A nanobody against a Sphingomonas DUF2251 domain-containing protein

Let's begin with the surface our nanobody covers. On this DUF2251 domain-containing protein from Sphingomonas, it is a patch of strands carrying tyrosines and aliphatic side chains, together with loops that offer a methionine, a proline and several polar groups.

Here is the target: MPHHFAVIDIYESAIQSKGQFGVVFKRDDESAYFYLLDMHKPAGNAIIAALDVGPAISVRSDAPVRVRWSEVSSVAGLFVGDVLTAIFETHSDEPKGRFVMHEDFRLF

And here is the starting binder: QVQLQESGGGLVQAGGSLRLSCAASGNISSNSFMGWYRQAPGKEREFVAGINSRGTYYADSVKGRFTISRDNAKNTVYLQMNSLKPEDTAVYYCAAFNFRLLTYYWGQGTQVTVSS

Predicted structure:
Amino acid sequence: MPHHFAVIDIYESAIQSKGQFGVVFKRDDESAYFYLLDMHKPAGNAIIAALDVGPAISVRSDAPVRVRWSEVSSVAGLFVGDVLTAIFETHSDEPKGRFVMHEDFRLF
Amino acid sequence: QVQLQESGGGLVQAGGSLRLSCAASGNISSNSFMGWYRQAPGKEREFVAGINSRGTYYADSVKGRFTISRDNAKNTVYLQMNSLKPEDTAVYYCAAFNFRLLTYYWGQGTQVTVSS
């Protein structure tokens, strides 16, 4: 059955329990991004980091995507099919996004 | 398109209370992040309190004094402000985060003035 729609925007979001940082996963027909937001700095652009997760999503295109925070580690995770795939670390002075390594699985 | 209208501001004595309301028009889901920000003269706009479907969030300077709540049936967010201090004097803005544009919708602001 054909499904010819206008651009479909898919979003998943989570706010850190302390409320300062948030993450958003956003996907459309052309791209998939994992964003880190600073909810305390609303002027201008709230986005403080972005990671292109399109390659990871395309491999598992039918798997559900979730985002959530590890309250213990101050780390946000992107999960594809319940597999931790990418993270933002907020405990440093310059938070960065990256794809996970084996040792990251213990953060959740 | 979302439009936000604040109300409830005014002049109050230190130690007093005010309740701010933010009525939203348009489609705002309970999963949306909504919040209150404030701007005193000569200062940058700063976070005060926020709410989404998972909980409530507060700046350290207002914890224990201010309470944010939402009435989804009325599409309205409230800020109960108790034990007000002169340093709480500011224009208070309601905001809703737009996930499609990754930016905020803003209200016009309501003035709160706390006299000593």
């Amino acid at each position: 059955m054909p499904h010819h729609f206008a651009v479909i925007d898919i979003y998943e979001s989570a706010i850190q329990s302390k409320g300062q940082f948030g993450v958003v996963f956003k996907r459309d027909d052309e791209s998939a991004y994992f964003y880190l937001l600073d909810m305390h700095k609303p002027a201008g652009n709230a986005i403080i980091a972005a990671l292109d997760v399109g390659p990871a999503i395309s491999v598992r295109s039918d798997a559900p995507v979730r985002v959530r925070w590890s309250e213990v580690s101050s780390v946000a995770g992107l999960f594809v099919g319940d597999v931790l795939t990418a993270i933002f670390e907020t405990h440093s002075d310059e938070p960065k996004g990256r794809f996970v390594m084996h040792e990251d699985f213990r953060l959740f | 398109q979302v439009q936000l209208q604040e109300s409830g501001g005014g002049l109050v004595q230190a130690g007093g209370s005010l309740r701010l309301s933010c009525a939203a028009s348009g489609n705002i889901s309970s999963n949306s992040f909504m919040g209150w920000y404030r701007q005193a003269p000569g200062k940058e706009r700063e976070f005060v309190a926020g709410i989404n479907s998972r909980g409530t969030y507060y700046a350290d300077s207002v914890k224990g004094r201010f309470t944010i709540s939402r009435d989804n049936a009325k599409n309205t967010v409230y800020l109960q402000m108790n034990s007000l201090k002169p340093e709480d004097t500011a224009v208070y803005y309601c905001a809703a985060f737009n996930f499609r544009l990754l930016t905020y919708y803003w209200g016009q602001g309501t003035q709160v003035t706390v006299s000593s």

We number each chain sequentially, without an antibody scheme. Every structure and outcome here is computed, from an assessment of the predicted interface, rather than measured.

At the start, the binder's CDR3 lays Phe97, Phe99 and Leu102 across the target's strands, while its Phe33 and Tyr57 meet target Ile15. Framework residues Tyr37, Phe47 and Trp106 cover the target loop from Met39 to Pro42. Each design modifies the best one so far, which we call the parent sequence.

If you make N52Q and Y104W in this binder, predicted binding goes up. In CDR3, Tyr104 rests on target Pro42, and the broader tryptophan reaches Met39 and Ala46 too. In CDR2, Asn52 grazes target Ile15, and glutamine grazes Ser13 as well. Extra nonpolar burial by the tryptophan may explain the gain, though we cannot separate the substitutions. Both are carried forward.

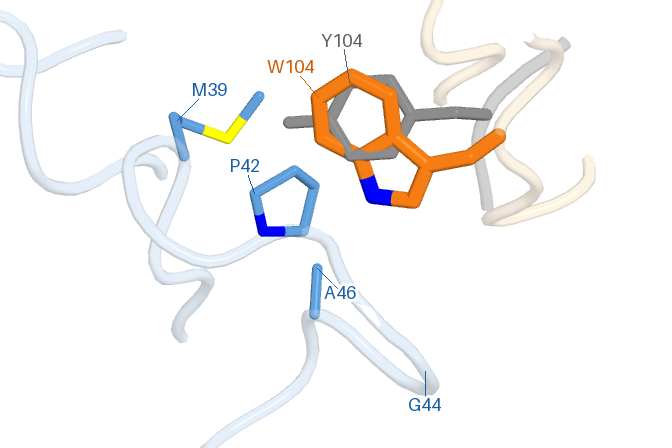
Y104W, with the old side chain gray, the new one orange, and target Met39, Pro42, Gly44 and Ala46 blue. Only one of the repeated predictions is pictured each time, with dashes for its possible hydrogen bonds; some don't hold up in repeat predictions, and the text doesn't count them.

Against the parent sequence, Y57L with F99T likely loses on binding, by a wide margin. Tyr57 in CDR2 covers target Ile15, Ser17 and Gly19, while Phe99 sits among target Tyr11, Ser13, Ile15, Val24 and Leu37. Without these rings the binder cannot be placed reliably, perhaps because too much nonpolar surface is gone.

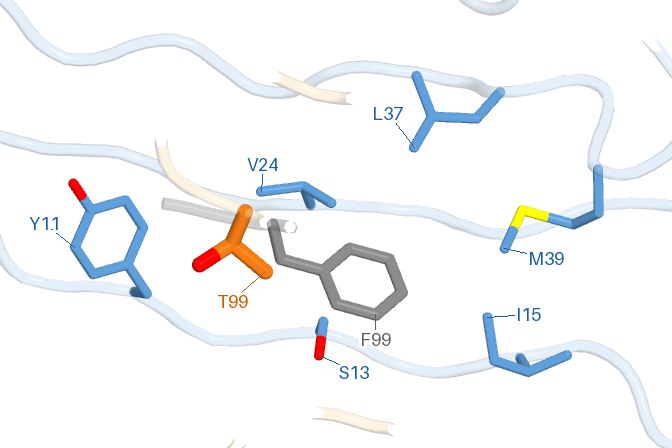
F99T beside target Tyr11, Ser13, Ile15, Val24, Leu37 and Met39.

The design with F33L and F99P is classed as strongly affinity-reducing in the prediction. In CDR1, Phe33 lies against target Ile15 and Met39, whereas leucine here only brushes Met39. Of the target residues around Phe99, proline keeps just Tyr11. It probably cannot fill the ring's space, and it also restricts the loop's backbone.

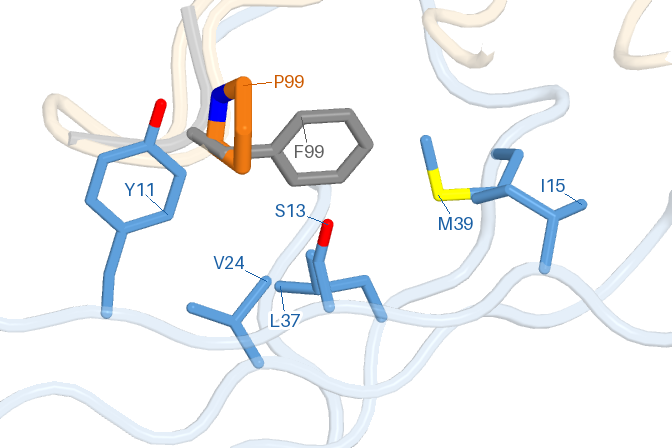
F99P with target Tyr11, Ser13, Ile15, Val24, Leu37 and Met39.

If you make F97E, predicted binding drops sharply. Phe97 presses against target Leu37 and Met39, but glutamate only skims Ser13, and the whole binder shifts. A new salt bridge from binder Arg54 to target Glu12 does not compensate. Presumably this greasy spot cannot repay the cost of stripping water from a carboxylate.

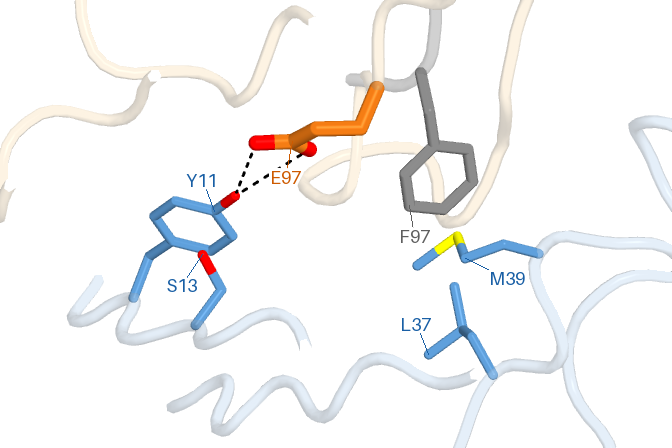
F97E near target Tyr11, Ser13, Leu37 and Met39.

Against the parent sequence, W104F likely ties on binding. Phenylalanine covers target Met39, Pro42 and Ala46, as tryptophan does, so a smaller nonpolar ring seems sufficient here. A tie leaves the parent unchanged, and Trp104 stays.

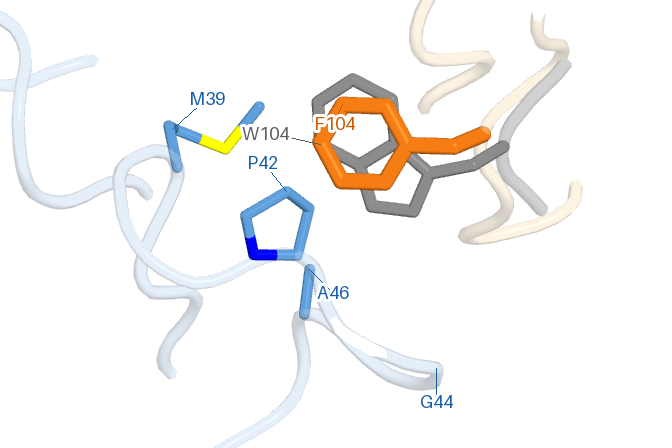
W104F beside target Met39, Pro42, Gly44 and Ala46.

Pairing F33L with F99K is predicted to reduce affinity greatly. Both parent rings touch target Ile15, and with them replaced, no dependable binding arrangement emerges. Lysine would bring a charge toward target Val24 and Leu37, which is a plausible problem, although we have no new contacts to inspect.

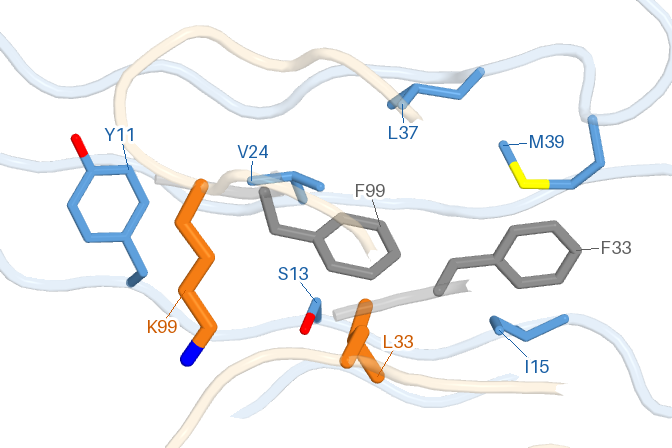
F99K and F33L with target Tyr11, Ser13, Ile15, Val24, Leu37 and Met39.

If you make L101N, predicted binding stays put. This CDR3 leucine only grazes target Lys26, and asparagine finds no lasting partner. There is apparently little packing to lose, even between neighbours that engage the target. We keep Leu101.

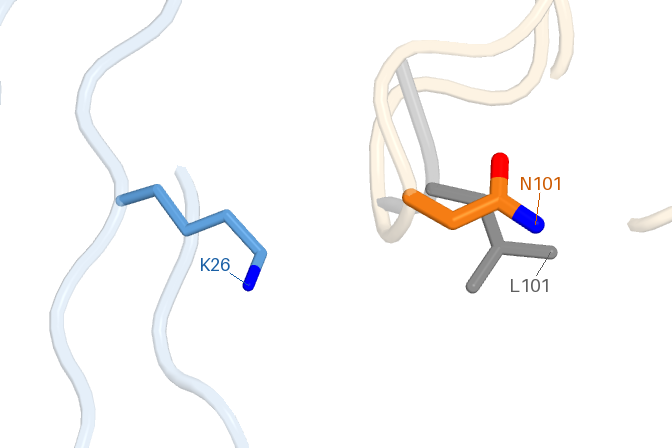
L101N near target Lys26.

Against the parent sequence, F99M with W104F likely loses on binding. Methionine holds target Ser13, Ile15 and Val24 but gives up Tyr11 and Leu37. Phe104 now only skims the target loop, and binder Arg100 loses its salt bridge to target Asp9. Since W104F alone ties, suspicion falls on position 99, where a flexible chain may replace a flat ring imperfectly.

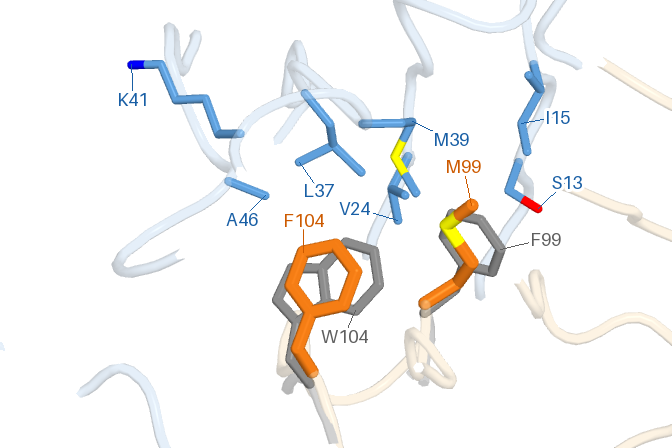
F99M and W104F with target Ser13, Ile15, Val24, Leu37, Met39, Lys41 and Ala46.

The prediction classes F33S as affinity-neutral. Serine gives up the ring's packing against target Ile15 and scarcely reaches Met39. Elsewhere, some contacts go and others appear, including a hydrogen bond from binder Asn31 to target Tyr11, which may offset the loss. The ring at 33 looks dispensable, but the serine is not adopted.

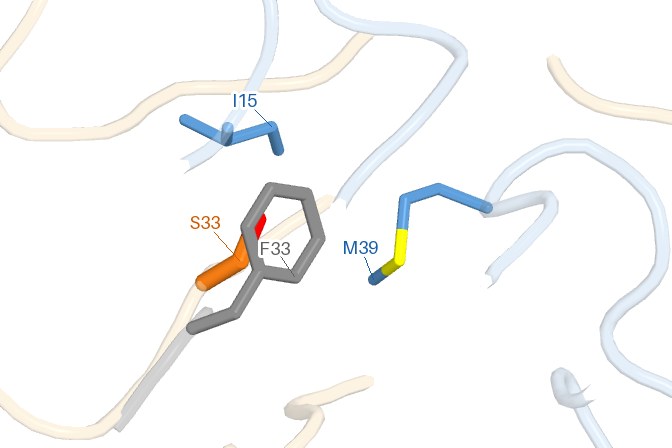
F33S beside target Ile15 and Met39.

If you make L102I, expected binding hardly moves. Leucine touches target Val24 and Tyr35, while its isomer touches Tyr35 and Ile47. That looks like an even trade of hydrophobic partners, and Leu102 remains.

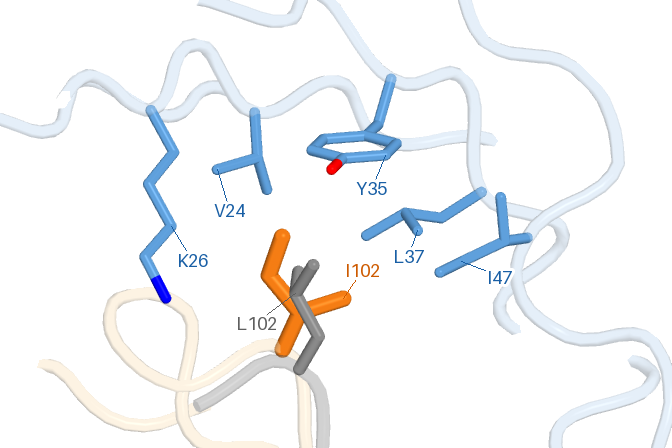
L102I among target Val24, Lys26, Tyr35, Leu37 and Ile47.

Against the parent sequence, F99H with L102P likely loses heavily on binding. The parent's Phe99 and Leu102 share target Val24 and cover the strands around it, whereas this design has no trustworthy placement. Histidine is more polar than phenylalanine, and proline could distort CDR3, so either or both may be responsible.

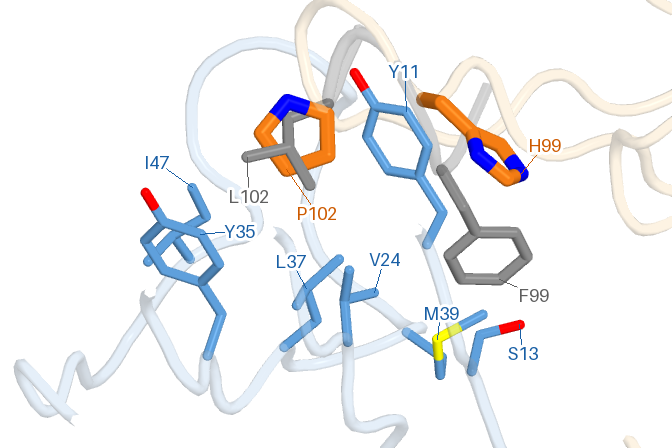
F99H and L102P with target Tyr11, Ser13, Val24, Tyr35, Leu37, Met39 and Ile47.

The combination of F33L and R54G is computed to be affinity-enhancing. Leu33 preserves the packing against target Ile15 and Met39, and position 54 in CDR2 has no persistent contact before or after. Meanwhile, binder Phe97 gains target Ala46, binder Phe99 gains target Met39, and binder Leu102 gains target Leu37. CDR3 may be seating more closely, but the contacts do not tell us which substitution allows it. Both enter the parent sequence.

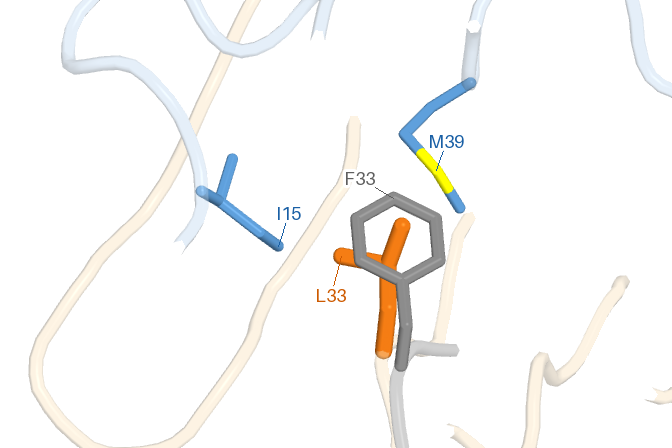
F33L beside target Ile15 and Met39.

If you make F97G and L102T in this new parent, predicted binding falls steeply. Glycine removes the ring lying on target Leu37, Met39 and Ala46. Threonine puts a short polar group where leucine spans target Val24, Lys26, Tyr35, Leu37 and Ile47. No convincing complex results, plausibly because so much hydrophobic packing goes at once.

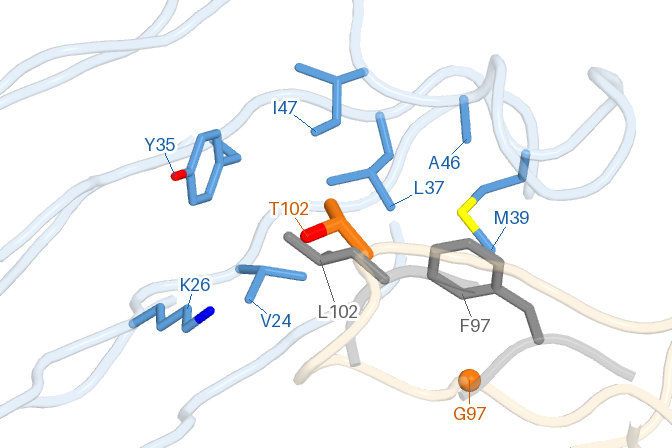
L102T and F97G with target Val24, Lys26, Tyr35, Leu37, Met39, Ala46 and Ile47.

Against the parent sequence, Q52N with F99L likely loses a great deal of binding. Asn52 trades packing against target Ile15 for hydrogen bonds to Ser13. Leu99 keeps target Val24 and picks up Tyr11 and a backbone hydrogen bond with Lys26, but leaves Ser13, Ile15, Leu37 and Met39. The added hydrogen bonds apparently cannot replace the lost nonpolar fit.

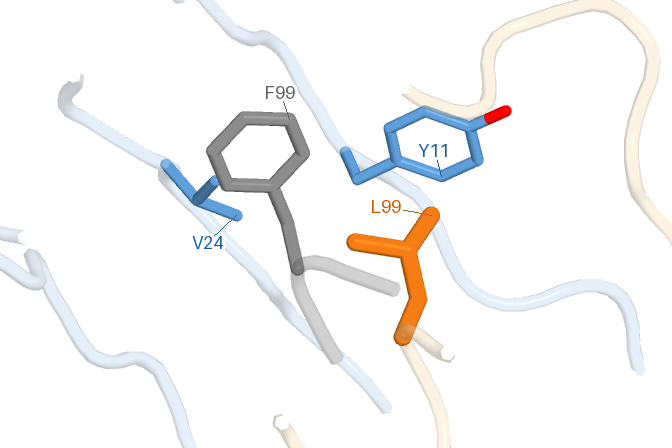
F99L near target Tyr11 and Val24, with the old binder laid onto the new pose.

The design with L102Y and W104F is predicted to be strongly affinity-reducing. Tyr102 retains target Tyr35 and Ile47 and forms a backbone-to-backbone hydrogen bond with Ala46, but loses Val24, Lys26 and Leu37. Phe104 lies on target Met39 and Lys41, without the hydrogen bond to the Pro42 backbone that tryptophan makes in this parent. Tyrosine may be too bulky, though the earlier tie for W104F comes from a different parent and does not clear it.

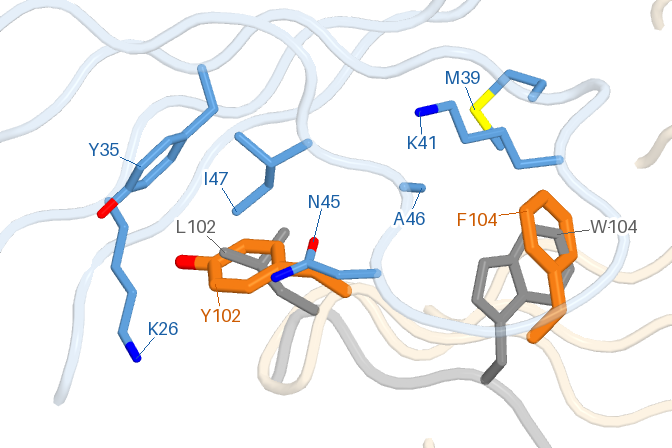
L102Y and W104F with target Lys26, Tyr35, Met39, Lys41, Asn45, Ala46 and Ile47.

If you make F97Y, predicted binding goes up. Tyrosine keeps the ring against target Leu37, Met39 and Ala46, and adds packing against Asn45 and a hydrogen bond to its backbone. The hydroxyl seems to find a polar partner while the ring stays buried, outweighing some contacts lost by binder Tyr57 and Leu102. We keep this substitution.

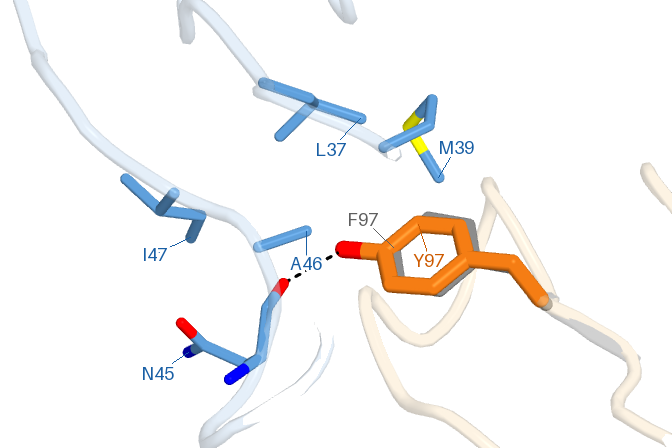
F97Y among target Leu37, Met39, Asn45, Ala46 and Ile47.

That gives us the best design overall, carrying F33L, N52Q, R54G, F97Y and Y104W. Its predicted binding is far better than the starting binder's, and its interface is modelled with confidence.

Here is its sequence: QVQLQESGGGLVQAGGSLRLSCAASGNISSNSLMGWYRQAPGKEREFVAGIQSGGTYYADSVKGRFTISRDNAKNTVYLQMNSLKPEDTAVYYCAAYNFRLLTWYWGQGTQVTVSS

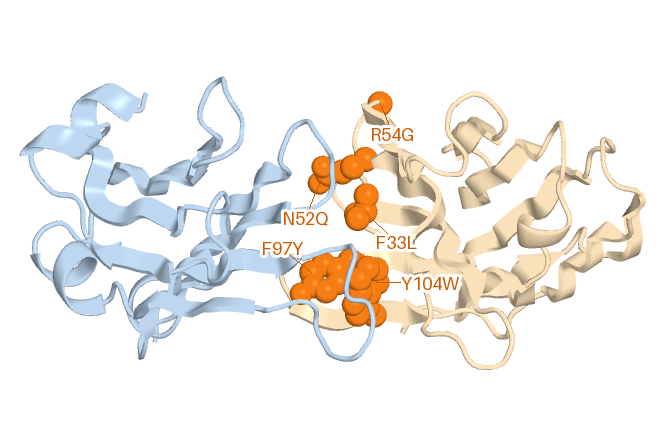
The whole final complex, with the target pale blue, the binder pale orange and side chains that differ from the start as orange spheres.

So what does this target want? The predictions favor a CDR3 that spreads hydrophobic side chains over target Ile15, Val24, Leu37 and Met39. At binder position 97 they favor an aromatic ring, best of all tyrosine, which reaches the backbone of target Asn45. At 99 they favor phenylalanine: every design replacing it fares worse, although each also carries another substitution. Position 102 suits leucine or isoleucine against target Tyr35, and 104 suits tryptophan over target Pro42, with phenylalanine tolerated when it is the only change.

Around that core, the modelled binder keeps Arg100 paired with target Asp9, Tyr57 against target Ile15, and its framework aromatics along the target loop. Binder positions 33 and 101 are more forgiving. The predictions argue against putting charge, proline or small polar residues into the hydrophobic core, and they favor a new hydrogen bond when the ring packing beside it survives.